The chemotaxis protein CheW poses a mixed chemical problem at this site: nonpolar side chains lie among charged ones, beside strands with exposed backbone groups. A binder has to displace water from this surface while compensating the polar groups it covers.

The CheW target sequence: MLADEVQLVTFKVDNEEYGVDIMQVQEIIRVGNIVRVPGAPPFVEGIMDLRGKVLPVVDLRRRFHLESREHDATSRIVVINLADMTLGLIVDSITEVLRLPNSAIEPPPRIVAGIDARFLKGIGRVDKRLLILLDLDRIFSEEEIAGIGRMAEAAVQEA

The starting minibinder, 63 residues long: MKLSEVIKELIEKKDPKKLEETYKKYGYRLKIDKDLVSIYKGDLPVALLNIKTGKVNQIEDDQ

The predicted pose of the binder on its target:
């Protein structure tokens, strides 16, 4: 039943490298025109158009209380599926796709890179690198997801 | 050689190690982890593949 490995898309935010389960990644796109939405949660950068649909875009630096920085040519949006919601996560750069055996995953410390362990699947070791493995199903509460959804619906009605 | 053609050939032939030197001549570098292939042009990641399942994340267009 349980796989003995995970397949990850890896990326950098600030000075750390993160991994997410490739099965939750819909696509990876360039940072486009993001329209700010007044009253949105602080970690929401805004909304983008993705093939005619509204994509809420979250800034992981803001979600994890890291210093903000301007997006540059290496910045990308990792489009993820959470239940029935699609979100974009802004990252500083994409690194690679790789497999990681479960034996290479350690429990996270209570706090790593300013992130509470409850939002993490663990810490992965690859060569001499450490990967902070995000648990995408846990980094937003049900209330936060609902709030992002209401914001996105309101933005469509004003278009 | 266009990126979309590189991706298609990798998925069809499923032998990225054999093809690696050919693509290097067109400016592509591969990082291979069994069925997982990351494709770069210089230091820029341009595609991430699972050649066994055929899943493709093409990050850059054919330009």
């Amino acid at each position: 039943m349980l796989a003995d490995e995970v397949q990850l898309v890896t990326f950098k935010v600030d000075n750390e490298e993160y991994g997410v389960d490739i099965m939750q990644v819909q696509e990876i796109i360039r940072v486009g025109n993001i329209v700010r939405v007044p009253g949105a949660p602080p970690f929401v950068e805004g909304i983008m158009d993705l093939r005619g649909k509204v994509l809420p875009v979250v800034d992981l630096r803001r979600r994890f209380h890291l210093e903000s920085r301007e997006h540059d040519a290496t910045s990308r949006i990792v489009v993820i599926n959470l239940a029935d919601m699609t979100l974009g996560l802004i990252v500083d750069s994409i690194t690679e796709v790789l497999r990681l055996p479960n034996s290479a995953i350690e429990p996270p410390p209570r706090i790593v890179a300013g992130i509470d362990a409850r939002f993490l699947k663990g810490i992965g070791r690859v060569d001499k690198r450490l990967l902070i493995l995000l648990d995408l199903d846990r980094i937003f509460s049900e209330e936060e997801i609902a709030g992002i959804g209401r914001m996105a619906e309101a933005a469509v009605q004003e278009a | 050689m266009k990126l979309s053609e590189v991706i298609k050939e990798l998925i069809e032939k499923k032998d990225p190690k054999k093809l690696e030197e050919t693509y290097k001549k067109y400016g592509y570098r591969l990082k291979i982890d069994k069925d997982l292939v990351s494709i770069y042009k210089g230091d820029l990641p341009v595609a991430l593949l699972n050649i066994k399942t055929g899943k493709v994340n093409q990050i850059e267009d054919d330009q």

All structures and binding effects here are computed, not measured. Each mutant is built on and compared with the reference, the best design so far, which is initially the starting design. Mutations always refer to the binder.

## Mutant 1

Binder D33 forms a salt bridge with target R99 and hydrogen-bonds to its backbone, while binder L36 rests against target Q7, V97, L98 and R99. What do D33S and L36K do together?

Result: The predicted effect is strongly negative, and no reliable binding pose emerges. Serine cannot keep the salt bridge, and lysine brings a positive charge near target R99, so either may contribute.

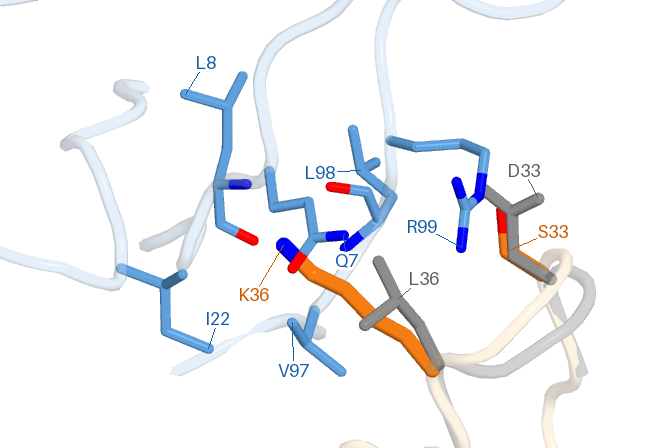
L36K and D33S overlaid on the reference pose near target Q7, V97, L98 and R99, with old side chains gray, new ones orange and target residues blue. Throughout, dashed lines are the polar contacts of just the one model drawn; a bond that most other predictions lack is treated as absent in the text.

## Mutant 2

On the binder's third strand, L44 grazes target R76, and L48 lies against target V9, E96 and V97. How does L44D with L48M fare?

Result: It is predicted to bind more weakly. D44 has no lasting contact, and M48 trades target V9 for I94. Flexible methionine may fit less snugly, though the added charge could also matter.

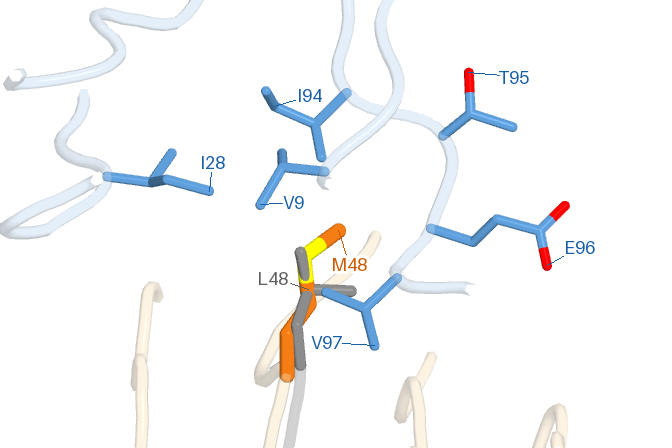
L48M among target V9, I94, E96 and V97.

## Mutant 3

Binder L36 and L48, on neighboring strands, both touch target V97. What follows when L36V and L48A shorten them?

Result: The mutant ranks far lower and cannot be placed on CheW with confidence. Both residues remain nonpolar, which suggests that their reach matters as well.

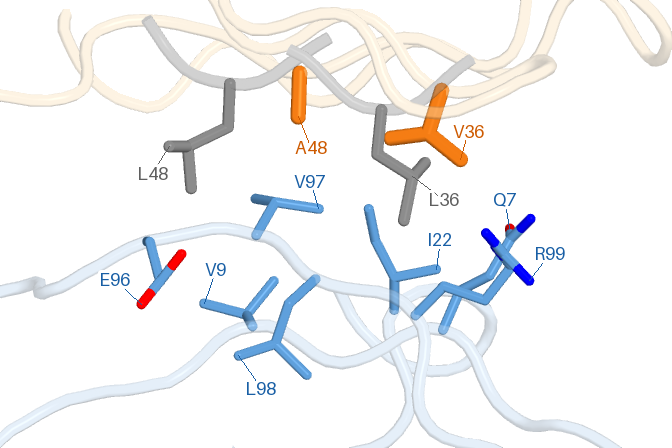
L36V and L48A with target Q7, V9, V97 and L98.

## Mutant 4

Binder L36 covers target V97 and L98, and I59, in a binder loop, meets target I28, R76 and I94. What is the effect of L36Q with I59L?

Result: The pair is predicted to impair binding severely, leaving no dependable pose. A polar amide on nonpolar side chains is a plausible cause, but the altered branching at 59 is not tested separately.

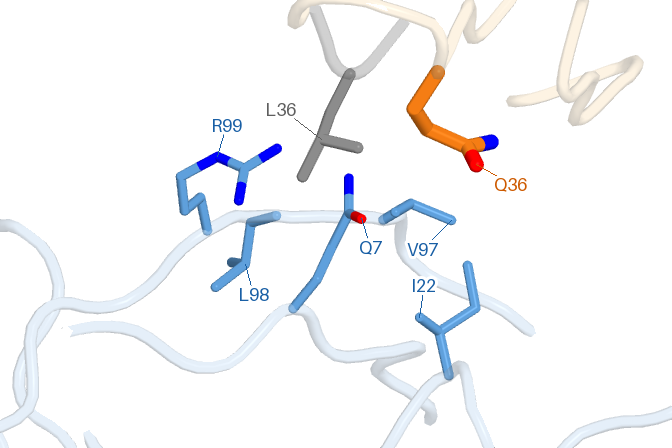
L36Q beside target Q7, V97, L98 and R99.

## Mutant 5

Binder N50 hydrogen-bonds to target Q7, while the binder's terminal Q63 has no stable partner. Where do N50D and Q63V leave the design?

Result: Predicted binding is essentially unchanged, and the reference stays. D50 only brushes target Q7, and V63 remains free. Binder L48 loses target V9 and binder I59 loses target I28, so these contacts, like the hydrogen bond, seem dispensable here.

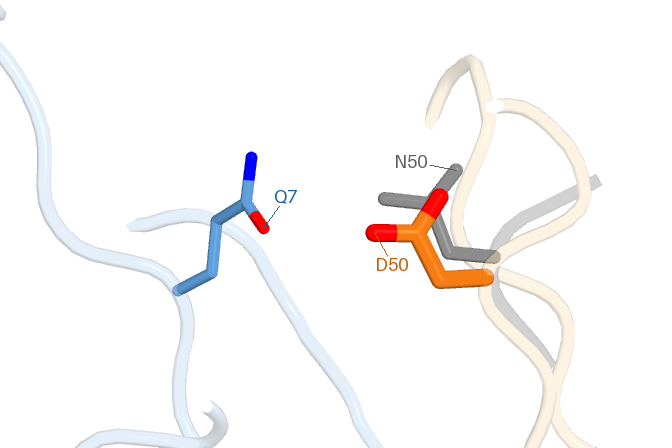
N50D next to target Q7.

## Mutant 6

Binder L48 contacts target V9, E96 and V97, and Q58, on the binder's fourth strand, skims target I28. How do L48I and Q58I compare?

Result: This mutant ranks lower. I48 adds target I28, which I58 still hardly reaches. Binder I59 gains a backbone hydrogen bond to target R76 but loses target I28, and binder P45 loses target I94. Branching nearer the backbone may disturb the surrounding packing.

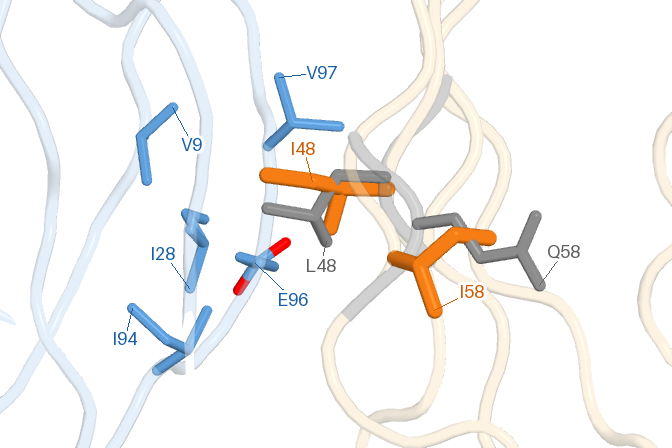
L48I and Q58I with target V9, I28, E96 and V97.

## Mutant 7

Binder D33 pairs with the charge of target R99, and binder N57 leans on target I28. What happens with D33N and N57E?

Result: The predicted effect is negative. N33 keeps the hydrogen bond to the target R99 backbone and touches target L98, but the salt bridge is gone. E57 adds target E27 and a hydrogen bond to the target I28 backbone, and binder K34 pairs with target E5. These gains apparently fail to offset the missing salt bridge and contacts lost by binder P45, L48 and N50.

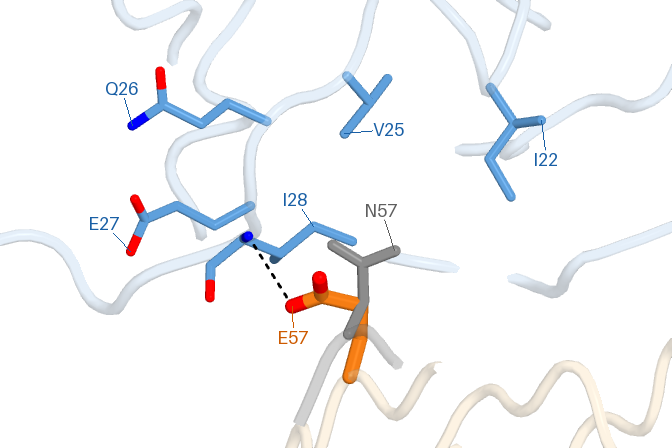
N57E near target V25, E27 and I28.

## Mutant 8

Binder L48 sits on target V9 and V97, while E60, in a binder loop, forms salt bridges with target R30 and R76. What comes of L48H with E60D?

Result: The mutant is predicted to bind much more weakly, and its placement is uncertain. A polar ring probably suits the valines poorly, and the shorter aspartate may struggle to reach the arginines.

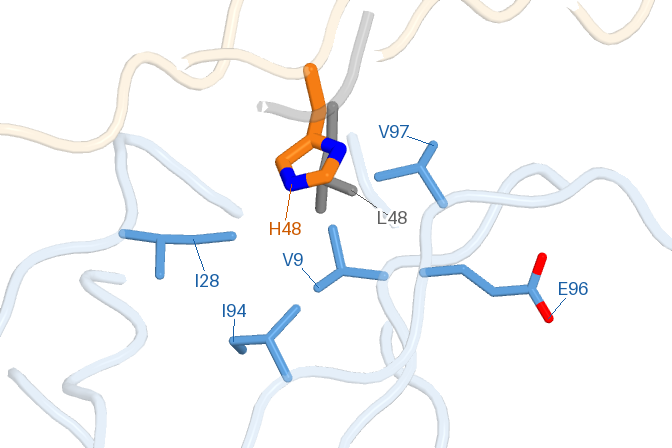
L48H amid target V9, I28, I94 and V97.

## Mutant 9

Binder K55 touches target I22 and hydrogen-bonds to the target V25 backbone. What if K55Q accompanies L48H, which replaces the leucine over target V9 and V97?

Result: The design ranks far lower, without a trustworthy pose. Histidine is common to this mutant and the previous one, making it the likelier cause, although it is never tested alone.

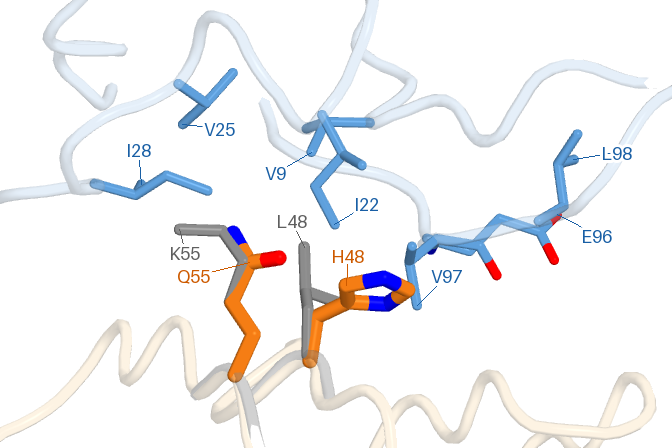
L48H and K55Q overlaid on the reference pose near target V9, I22, V25 and V97.

## Mutant 10

Binder K34, in a loop, lies against target R99, and P45, on the binder's third strand, touches target I94. How does the design respond to K34G and P45V?

Result: It is predicted to bind more tightly and becomes the reference, carrying both mutations forward. V45 contacts target I94 and T95, while G34 scarcely meets target R99. Binder N57 gains target E27 and a hydrogen bond to the target I28 backbone, and binder D33 gains target L98. Binder L48 and N50 let go of target V9 and Q7, respectively. Valine may make a more regular strand than proline, and glycine may ease the turn; their contributions cannot be separated.

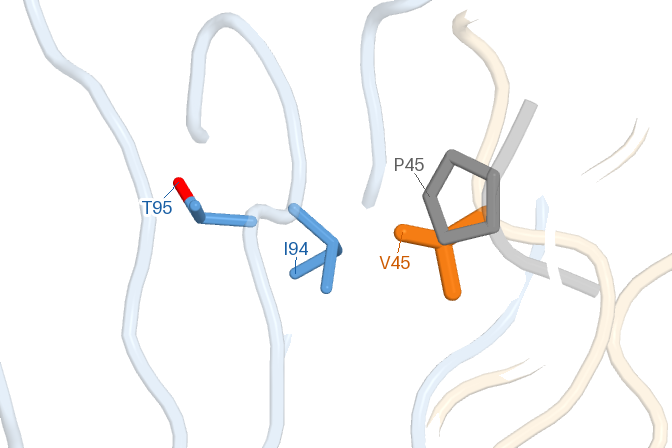
P45V beside target I94 and T95.

## Mutant 11

Binder D33 now engages target L98 and R99, and binder L48 contacts target E96 and V97. What do D33Q and L48M bring?

Result: They are predicted to impair binding greatly. Q33 retains only target L98. M48 adds target I28 and I94, while binder V45 loses target T95. Methionine's wider contact apparently cannot make up for losing the polar bonds to target R99.

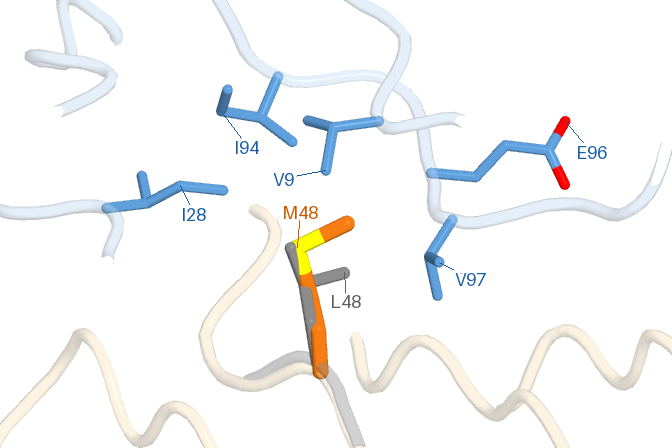
L48M with target I28, I94, E96 and V97.

## Mutant 12

Binder N57 touches target E27 and I28, hydrogen-bonding to the latter's backbone, and D61, in a binder loop, grazes target R30. What is the outcome of N57L with D61P?

Result: The predicted effect is positive, and both mutations join the reference. L57 gives up the hydrogen bond and lies against target I22, V25 and E27, while P61 rests on target R30. Binder L48, N50 and K55 regain target V9, Q7 and I22, respectively. Burying nonpolar surface may repay the lost bond, and proline may steady the loop, but neither mutation is isolated.

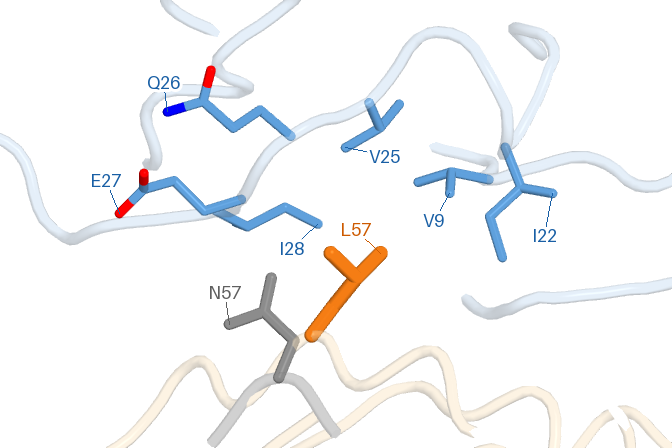
N57L near target I22, V25, E27 and I28.

## Mutant 13

Binder S38 contacts target E96 and hydrogen-bonds to the backbone of target V97, a residue binder L49 only brushes. How do S38V and L49F fare?

Result: The mutant ranks far lower, and no convincing complex is modelled. Valine lacks serine's hydroxyl and may crowd the target backbone; phenylalanine could also disturb the binder's own packing.

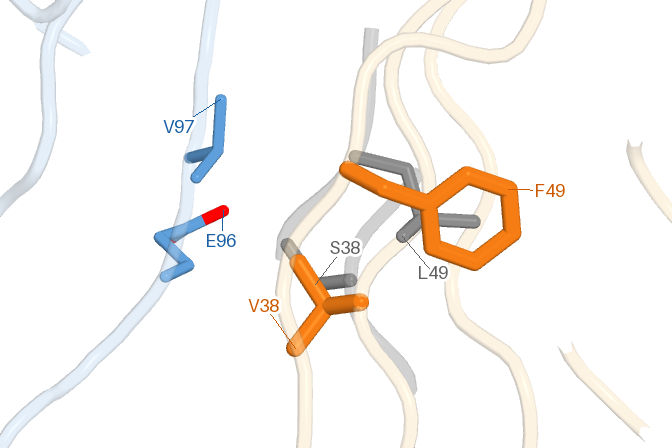
S38V and L49F opposite target E96 and V97.

## Mutant 14

Binder L36 touches target Q7, V97, L98 and R99, and binder L57 touches target I22, V25 and E27. What happens when L36F and L57F make both aromatic?

Result: The design is predicted to bind more weakly. F36 loses target L98, while F57 adds target Q26 and I28. Binder N50 and K55 lose their hydrogen bonds to the target, suggesting that the rings displace their neighbors.

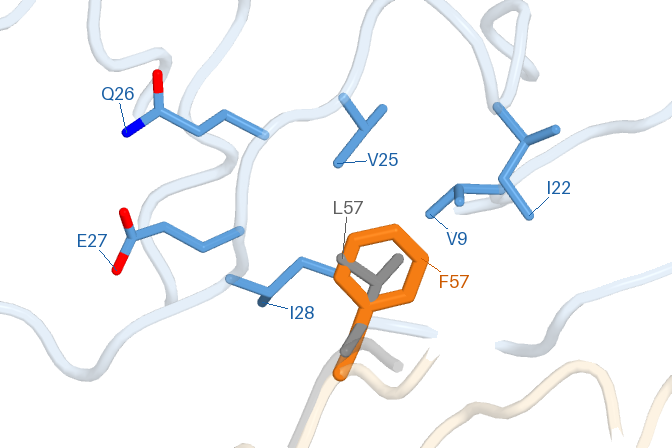
L57F alongside target I22, V25, Q26, E27 and I28.

## Mutant 15

Binder L36 spans target Q7 and V97 through R99, while binder L49 makes glancing contact with target V97. What do L36W and L49M do?

Result: The predicted effect is sharply negative. W36 hydrogen-bonds to target Q7 and meets target I22 and V97, but leaves target L98 and R99. M49 has no persistent contact. Binder L57 and Q58 gain target I28 as binder L48, N50 and K55 lose contacts, so the large ring may be shifting the interface.

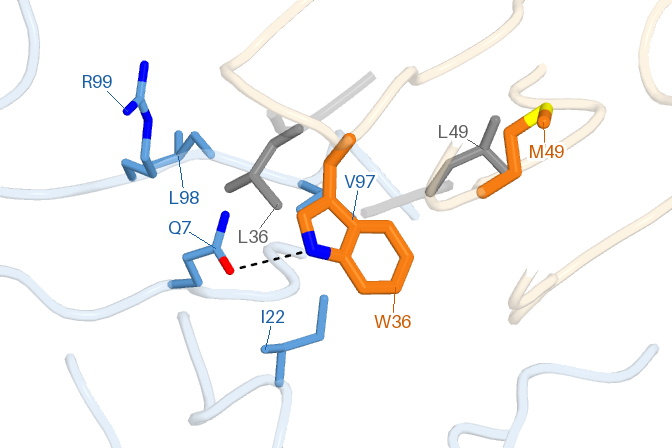
L36W and L49M with target Q7, I22, V97 and L98.

## Mutant 16

Binder P61 rests on target R30, and binder L36 on target Q7 and V97 through R99. How does L36F with P61E rank?

Result: It ranks far lower. F36 exchanges target L98 for I22, binder N50 loses its hydrogen bond, and E61 finds no stable partner despite the nearby arginine. The drop exceeds that of the other L36F mutant, hinting that proline is useful at 61, though the two also differ at 57.

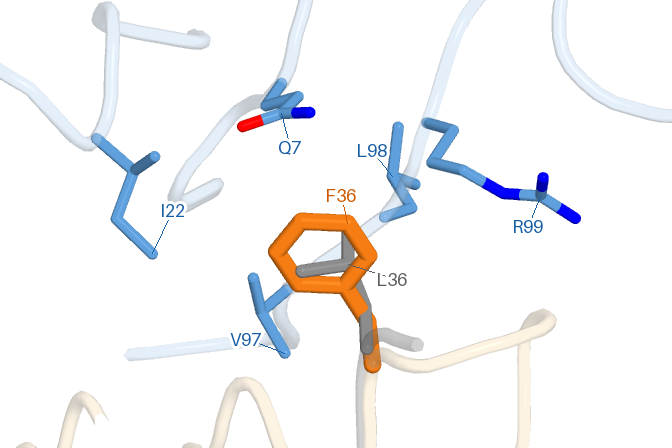
L36F near target Q7, I22, V97 and R99.

## Mutant 17

Binder D33 holds target R99 by both side chain and backbone, and binder L48 covers target V9, E96 and V97. What follows from D33E and L48D?

Result: The pair is predicted to impair binding heavily, with no credible pose. A carboxylate among the valines and beside target E96 is probably costly, and the longer acid at 33 may misalign its bonds.

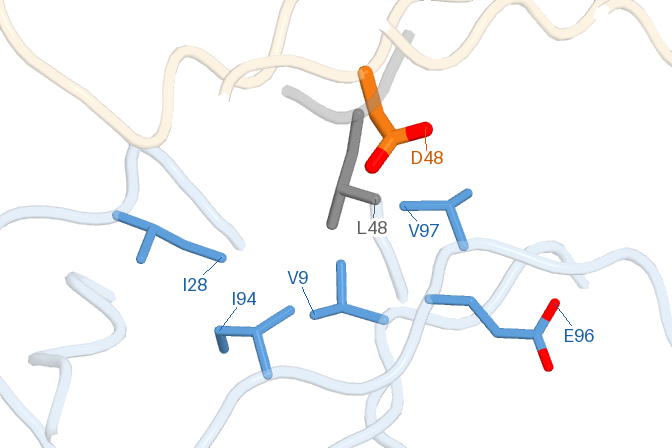
L48D among target V9, I94, E96 and V97.

## What CheW asks of a binder

The best design overall is mutant 12, which carries K34G, P45V, N57L and D61P. It ranks far higher than the start, and its interface is predicted with confidence.

Its sequence: MKLSEVIKELIEKKDPKKLEETYKKYGYRLKIDGDLVSIYKGDLVVALLNIKTGKVLQIEPDQ

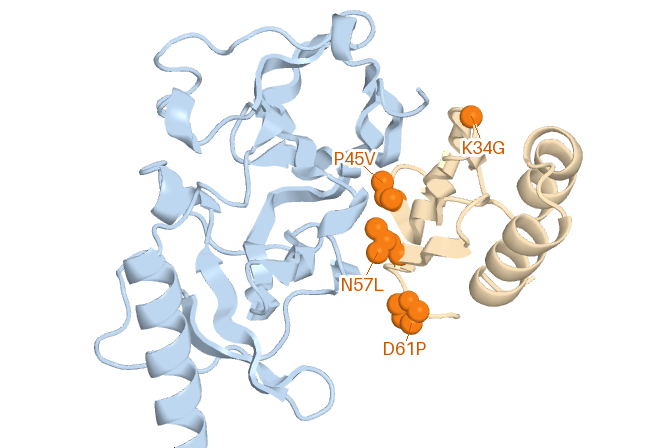
The whole final complex, with the target pale blue, the binder pale orange and side chains that differ from the start as orange spheres.

The predictions favor a center of medium-sized nonpolar side chains: binder L36 and L48 around target V97, flanked by binder V45 on target I94 and T95, L57 on target I22 and V25, and I59 on target I28 and I94. Glycine at 34 and proline at 61 accompany the gains, perhaps by shaping the loops.

Around this center, the favored design keeps well-placed polar groups. Binder D33 grips target R99, and binder S38 and Y40 hydrogen-bond to the target backbone at V97 and T95. Salt bridges join binder K31 to target E96 and binder E60 to target R30 and R76. Binder positions 50 and 63 appear more tolerant.

Because the mutations come in pairs, lessons about single positions remain inferences. Still, every mutant that replaces binder D33, L36 or L48 ranks lower. The predictions argue against changing that aspartate's charge or length, against making those leucines polar, smaller, aromatic or differently shaped, and against bulk that adds contacts at its neighbors' expense.